The binder, a nanobody, covers a patch of helices, loops and a strand on 2-deoxyribose-5-phosphate aldolase from Weissella hellenica. All structures and binding outcomes here are computed rather than measured.

Target: MDLNHFLEHTTLNRAASKQEVDQVVKEARDNHFYSVVVNSKWVSYVSKQLLLSPVKTICMITTDATNDKIIEVNEAIENGAEELSVLLNIDELKAGHYEIVYAEINALVATAHQAGTLLTVMIATDCLTDKEIVTASQIIADTNADCKKIKIIGNIQNTIEAETMIAIGAERVGANDSMAIIGKA

Starting binder: QVQLVESGGGPVEAGGSLRLSCAASGRTFSNYAMAWFRQAPGKEREFLSVLKGLFQPPSIADSVKGRFTMSRDPAKITVYLQMNGLKPEDTAVYYCAAMDRRSRAPPDDPSGYDDWGQGTQVTVSS

Predicted starting complex, target first:
């Protein structure tokens, strides 16, 4: 298994310096990670750094309301995002409003697909019970989202933990400590 | 898959200009990175330029930077290569190619491109 190709090297710190972002980009290029994941502030910059690299620029959509998410998706695409990642709406999931979760995901996917861009849903597993994770996974599977298996983000710190997540079904793993995961920290 | 058709090649005098077009058909075009390559007789295919996405600037190979520009019509599935200041060494068959945006291949590596046009001949006389 080439673990590096499953890793989405993530920096979402709103106060990150340019130097911190540059380091994340360099690490992803040097280690052939699948992607660099940033908030919308950094998309244009990172995209330009990766123009001749196979490493993907992914924007994590962080706004709350669906209409604001649609605006953010369109802005990220215009700034060079190659894929979009949205965090599952935990509040609506926990409230049992599954139709709202489903409808939001598909509205965002329709927006992304109209521009030829992929959209995947990320599960922050540290905020959910096992039952909620199963429910979320079933909802995502019924949407038009581009990831057929789940994507996870969490406190994954080493090769064994990452390989375990992949073995139980994660298609990709988002981590801000990807260098530790591959044993190069 | 996408089908690609190049046009706009032909003979031209040194110092002249040509504009190549690549029309795409088939699947949704916006899911692809689009590139121009050329192949002179007896040589390997040479990377010239790529548009990785609809709104990103093109990457242009150093050998032609300042003379060649690449563009895409955002409303159409067409990419262009504007070639200015042509030299005899620019004589080659010019190819348009498409690579799925989910590909893990480097954008300047021809082996990562699954869809190719037939090529259009550019001949620059001295």

Numbering is sequential along each chain, with no antibody scheme. Each mutant is built on and compared with the template, the best design so far. Substitutions are always in the binder, and come in pairs whose separate effects remain uncertain.

Q: CDR1 Ser30 grazes target Ala115 and Gly116, and CDR2 Ser59 rests on target Leu52. Would discarding Ser30Gly/Ser59Arg mean missing a better predicted binder?

A: No, predicted binding declines. No reliable pose emerges, but a long, charged arginine may suit the leucine surface poorly.

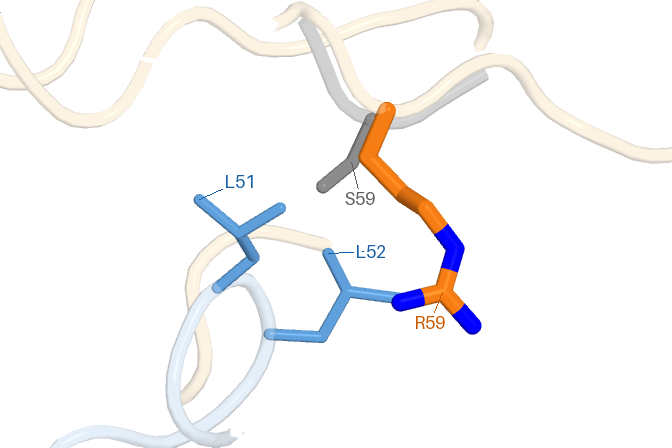
Ser59Arg near target Leu51 and Leu52, with old side chains gray, new ones orange and target residues blue throughout the close-ups. Only one of the repeated predictions is pictured each time, with dashes for its possible hydrogen bonds; the description keeps to bonds found in a majority of the models.

Q: CDR2 Lys52 hydrogen-bonds to the backbone of target Leu50, Ser53 and Val55, touches Leu51 and salt-bridges Glu82. CDR3 Arg102 lies against target Leu118. Is Lys52His/Arg102Val predicted to be favourable?

A: No, unfavourable, and its placement is uncertain. Histidine, shorter and mostly neutral, probably cannot reproduce lysine's bonds.

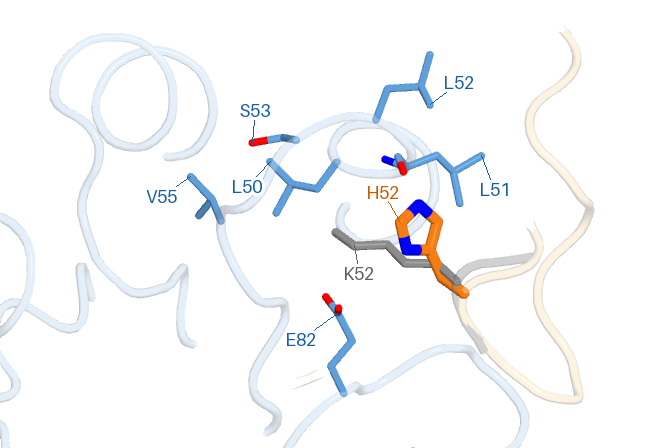
Lys52His, overlaid on the template's pose, near target Leu50, Ser53, Val55 and Glu82.

Q: In CDR3, the Ser103 backbone hydrogen-bonds to target Lys56, and Pro107 sits on target Leu52 and Ser53. Is Ser103Gln/Pro107Thr expected to bind worse than the template?

A: Yes, worse, with no dependable pose. Losing proline's rigid ring may loosen the loop.

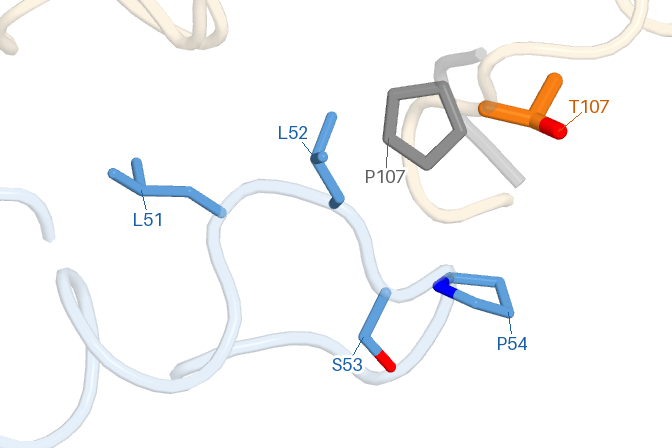
Pro107Thr, overlaid on the template's pose, near target Leu52 and Ser53.

Q: Ser30 skims target Ala115 and Gly116, while Ser103 bonds to target Lys56. Does Ser30Asn/Ser103Arg gain predicted affinity?

A: No, it is essentially unchanged. Asn30 settles against target Ala115, though some CDR2 contacts lapse. Arg103 keeps the Lys56 bond, presumably because it needs only the backbone.

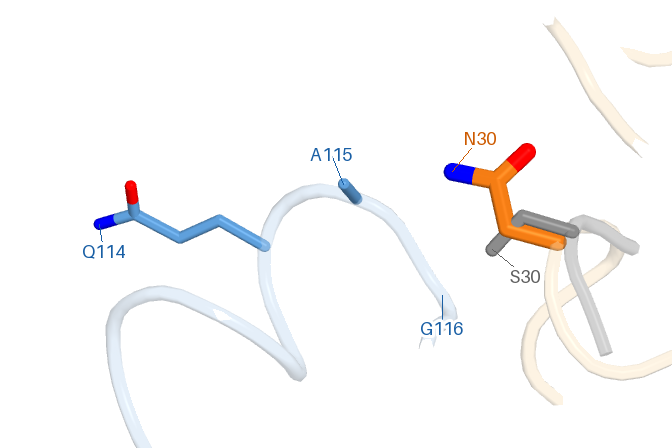
Ser30Asn beside target Gln114, Ala115 and Gly116.

Q: Lys52 links the target's backbone and Glu82, and CDR3 Arg104 touches target His5. Would Lys52Val/Arg104Met compromise the modelled hold?

A: Yes, probably, and no convincing pose is found. Valine's side chain can form neither hydrogen bonds nor a salt bridge, a plausible cause.

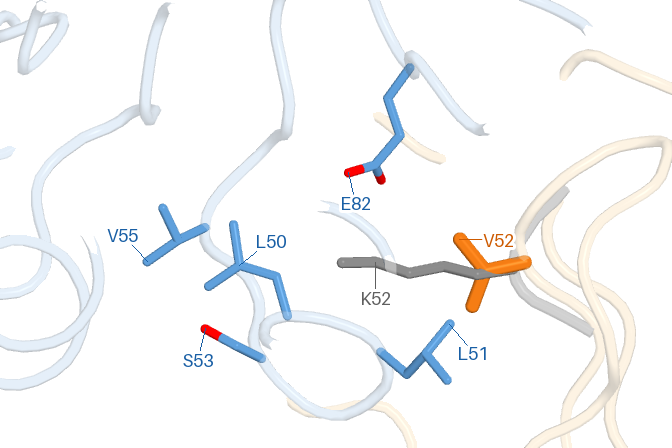
Lys52Val, overlaid on the template's pose, near target Leu50, Ser53, Val55 and Glu82.

Q: Ser30 brushes target Ala115 and Gly116, and Arg104 contacts target His5. Would dropping Ser30Ile/Arg104Trp forfeit a better predicted binder?

A: Yes, predicted binding improves greatly, and this becomes the template. Ile30 packs against target Gly116. Trp104 spreads across target His5, His32, Tyr34, Pro54, Val55 and Lys56, hydrogen-bonding to the backbone of Tyr34 and Pro54. Both larger nonpolar surfaces may contribute.

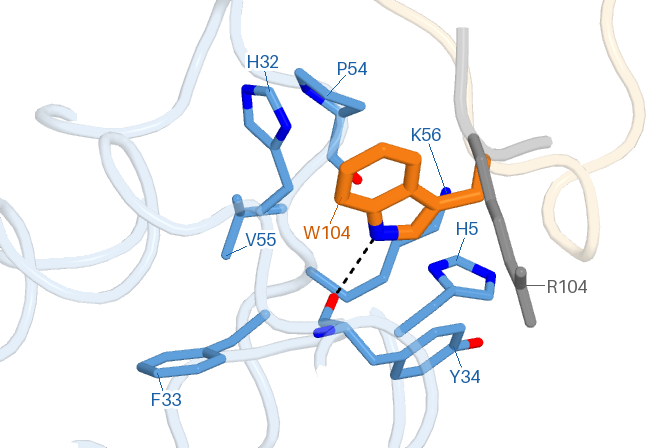
Arg104Trp among target His5, His32, Tyr34, Pro54, Val55 and Lys56.

Q: Lys52 pairs with target Glu82 and nearby backbone, and Ser59 touches target Leu52. Do the predictions favour Lys52Glu/Ser59Tyr?

A: No, it is strongly unfavourable and has no reliable pose. Glutamate would likely repel target Glu82 and the backbone oxygens, and tyrosine may be too bulky.

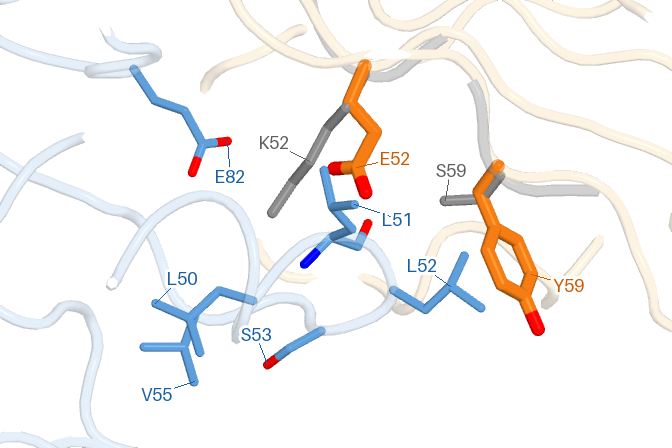
Lys52Glu/Ser59Tyr, overlaid on the template's pose, near target Leu51, Leu52 and Glu82.

Q: CDR2 Gln56 touches target Leu51 and bonds to the Gly80 backbone, while Ser59 meets target Leu52. Should Gln56Leu/Ser59Val bind worse in the model?

A: No, it is predicted to bind better and becomes the template. Leu56 covers target Ser47, Leu51 and Gly80, and Val59 contacts both target leucines. Binder Pro57 also reaches target Lys48. Hydrophobic packing seems to outweigh the lost hydrogen bond.

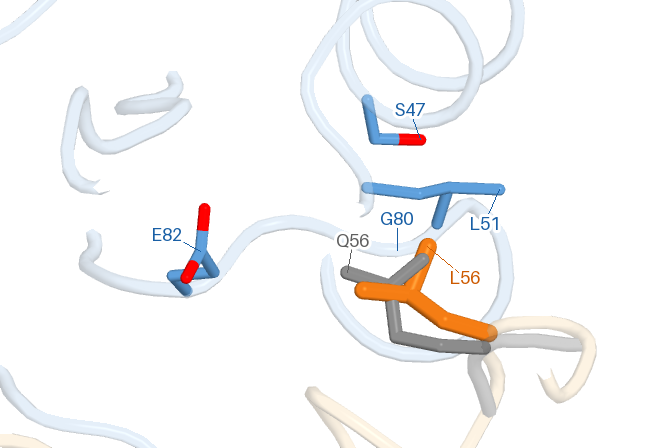
Gln56Leu near target Ser47, Leu51 and Gly80.

Q: CDR1 Asn31 lightly touches target Gly116 and Thr117, and CDR3 Ala105 grazes target Pro54. Does Asn31Ile/Ala105Tyr raise computed affinity?

A: No, it falls sharply. Ile31 finds no lasting contact, and Tyr105 still only grazes target Pro54. Binder Tyr32 gains a bond to target Glu82, while Lys52 loses its packing there and its Val55 bond. The added bulk may displace the loops without adding useful packing.

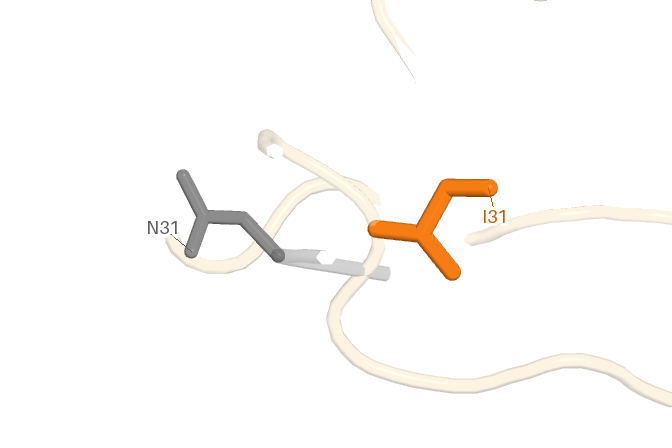
Asn31Ile, with the old binder overlaid on the new pose and no target residue close enough to draw.

Q: CDR2 Phe55 lies on target Ile77 and Glu78. CDR3 Arg101 bonds through its backbone to target Lys56, and also bonds to the Gly116 backbone. Would Phe55Tyr/Arg101Leu loosen the predicted grip?

A: Yes, probably. Tyr55 keeps the same partners, but Leu101 retains only the Lys56 bond, and binder Lys52 again loses contacts. Arginine's reach and polar tip may be missed.

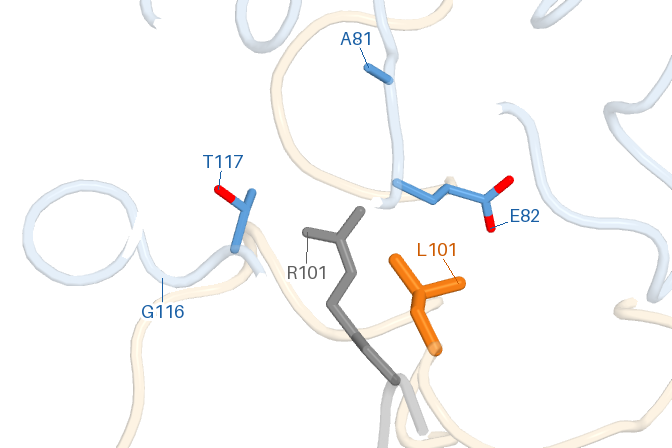
Arg101Leu near target Glu82, Gly116 and Thr117.

Q: Val59 contacts target Leu51 and Leu52, and CDR3 Pro106 contacts target Pro54. Would omitting Val59Ile/Pro106Phe sacrifice a better predicted binder?

A: No, predicted binding drops steeply. Both new residues keep the old partners, while binder Lys52 trades its bond to target Val55 for one to Leu51 and loses some packing. These contacts do not readily explain so large a drop.

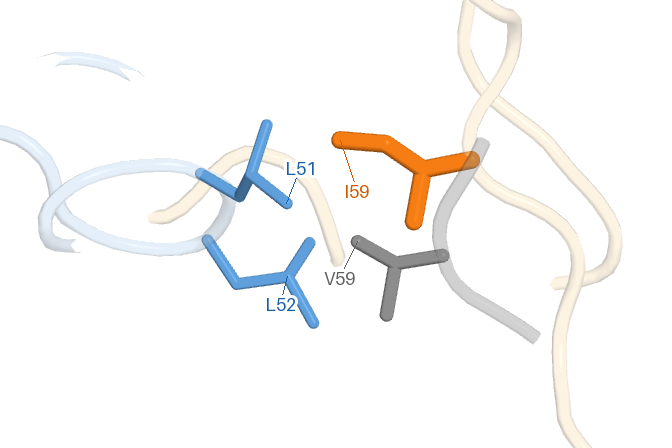
Val59Ile against target Leu51 and Leu52.

Q: CDR1 Ala33 has no steady target contact, while Trp104 spans the patch around target His5, Tyr34 and Pro54. Is Ala33Val/Trp104Asn favourable for predicted binding?

A: It is neutral, so the template stays. Val33 makes no lasting contact, and Asn104 keeps only target His5. Binder Ile30 gains target Leu118, and Arg102 shifts from target Leu118 and Asp146 toward Tyr34 and the like-charged Arg172. Why so much lost contact costs so little is unclear, which cautions against crediting tryptophan alone for the earlier gain.

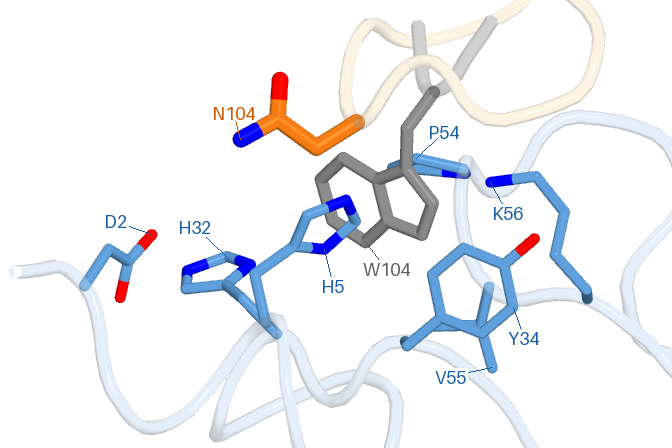
Trp104Asn near target His5, His32, Tyr34 and Pro54.

Q: Asn31 skims target Gly116 and Thr117, and Pro106 rests on target Pro54. Is weaker binding expected from Asn31Asp/Pro106Trp?

A: No, stronger binding is predicted, making this the template. Asp31 only brushes target Leu118, while Trp106 covers target Ser53 and Pro54. Binder Arg27 replaces Arg102 in a salt bridge to target Asp146, and Trp104 swaps its backbone partners for target Phe33. Broader packing at 106 may help, though the phenylalanine mutant suggests that an aromatic ring is no guarantee.

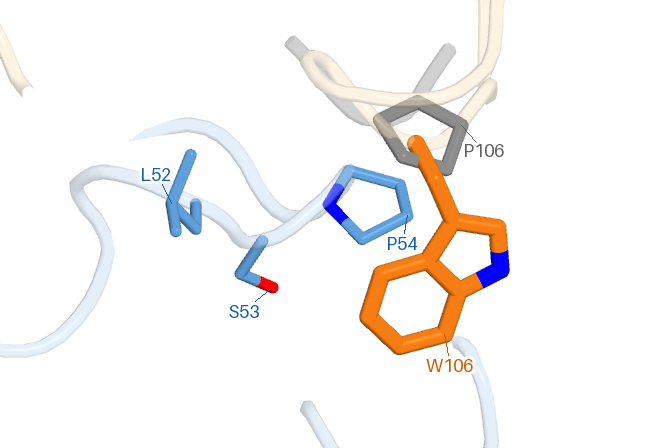
Pro106Trp beside target Leu52, Ser53 and Pro54.

Q: Arg101 now leans on target Leu118, and Pro107 on target Leu52 and Ser53. Does Arg101Tyr/Pro107Gln increase predicted affinity?

A: No, it reduces it greatly. Tyr101 contacts target Lys56, Glu82, Glu83 and Leu118, and Gln107 bonds to the backbone of target Leu52 and Ser53. However, binder Arg27 loses its salt bridge and Lys52 its bonds to target Ser53 and Val55. The new contacts seem to come at the expense of better ones.

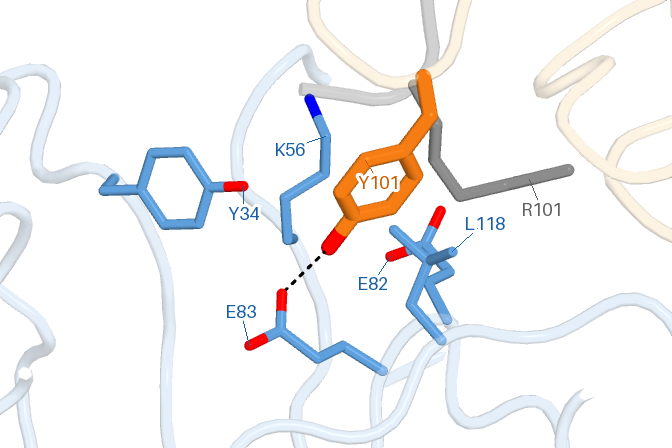
Arg101Tyr near target Lys56, Glu82, Glu83 and Leu118.

Q: Lys52 bonds to the target's backbone and Glu82, while Phe55 covers target Ile77 and Glu78. Would Lys52Pro/Phe55Glu undermine the computed hold?

A: Yes, severely, leaving no trustworthy pose. Proline cannot supply lysine's bonds, and glutamate would probably face the like charge of target Glu78.

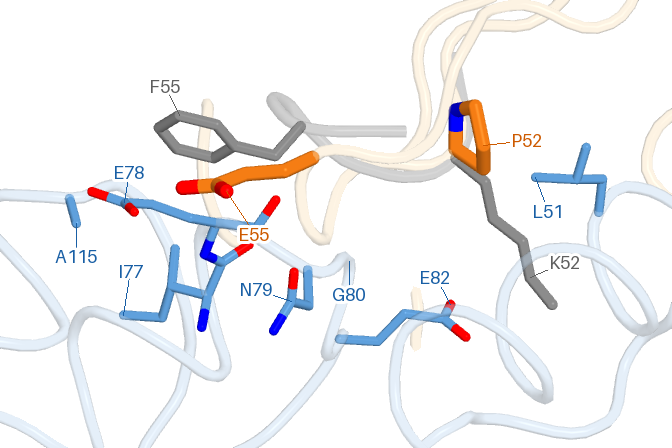
Lys52Pro/Phe55Glu, overlaid on the template's pose, near target Ile77, Glu78 and Glu82.

Q: Arg101 touches target Leu118, and Arg102 bonds to the backbone of target Asp146. Would setting aside Arg101Leu/Arg102Gln mean losing a better predicted binder?

A: No, predicted binding is far weaker. Leu101 bonds through its backbone to target Lys56, and Gln102 lies on target Leu118. The binder's Arg102 bond and Arg27 salt bridge to target Asp146 both disappear. Removing two positive charges may suit this acidic neighbourhood poorly.

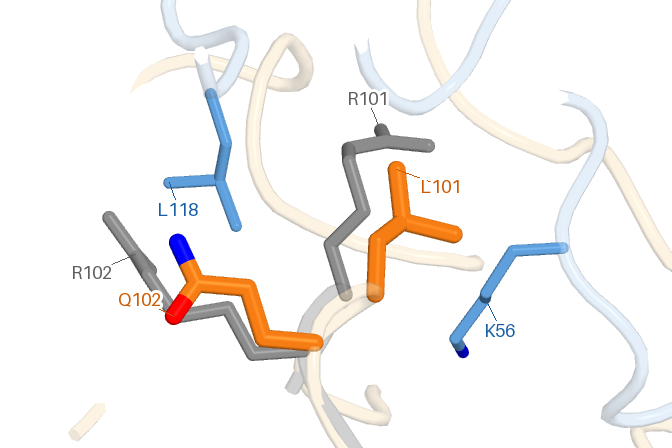
Arg101Leu/Arg102Gln near target Lys56 and Leu118, with the old binder overlaid on the new pose.

The best design overall carries Ser30Ile/Asn31Asp/Gln56Leu/Ser59Val/Arg104Trp/Pro106Trp. It has a confidently modelled interface and is predicted to bind far better than the start.

Final binder: QVQLVESGGGPVEAGGSLRLSCAASGRTFIDYAMAWFRQAPGKEREFLSVLKGLFLPPVIADSVKGRFTMSRDPAKITVYLQMNGLKPEDTAVYYCAAMDRRSWAWPDDPSGYDDWGQGTQVTVSS

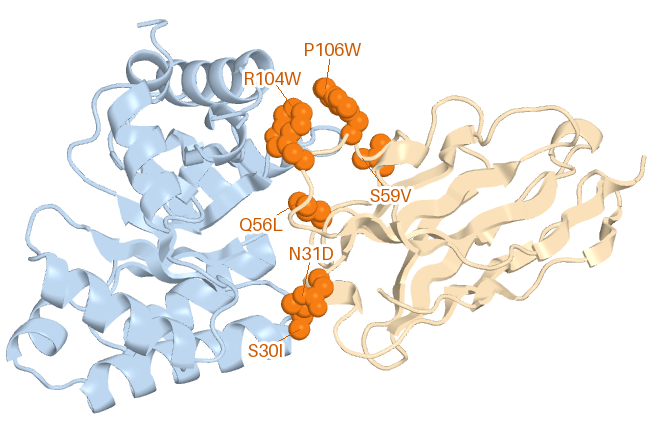
The final complex, with the target pale blue, the binder pale orange and side chains that differ from the start as orange spheres.

For this target, the predictions favour keeping binder Lys52 between Glu82 and the backbone of Leu50, Ser53 and Val55, since every mutant replacing it lacks a reliable pose. Around it they favour nonpolar side chains: Phe55 on target Ile77 and Glu78, and Leu56 and a compact Val59 by target Leu51 and Leu52. In CDR1, they favour Ile30 against target His113, Gly116 and Leu118, with Arg27 pairing with target Asp146.

In CDR3, they favour arginines at 101 and 102 near target Leu118 and Asp146, a backbone bond from 103 to target Lys56, and Trp106 and Pro107 over the target's Leu52–Pro54 loop. Trp104 fits the patch around target His5 and Tyr34, but may be dispensable.

With the caution that every substitution had a partner, the predictions argue against acidic residues facing target Glu78 or Glu82, anything larger than valine at binder position 59, greasy bulk at 31 and 105, and new contacts that displace Lys52 or the links to target Asp146.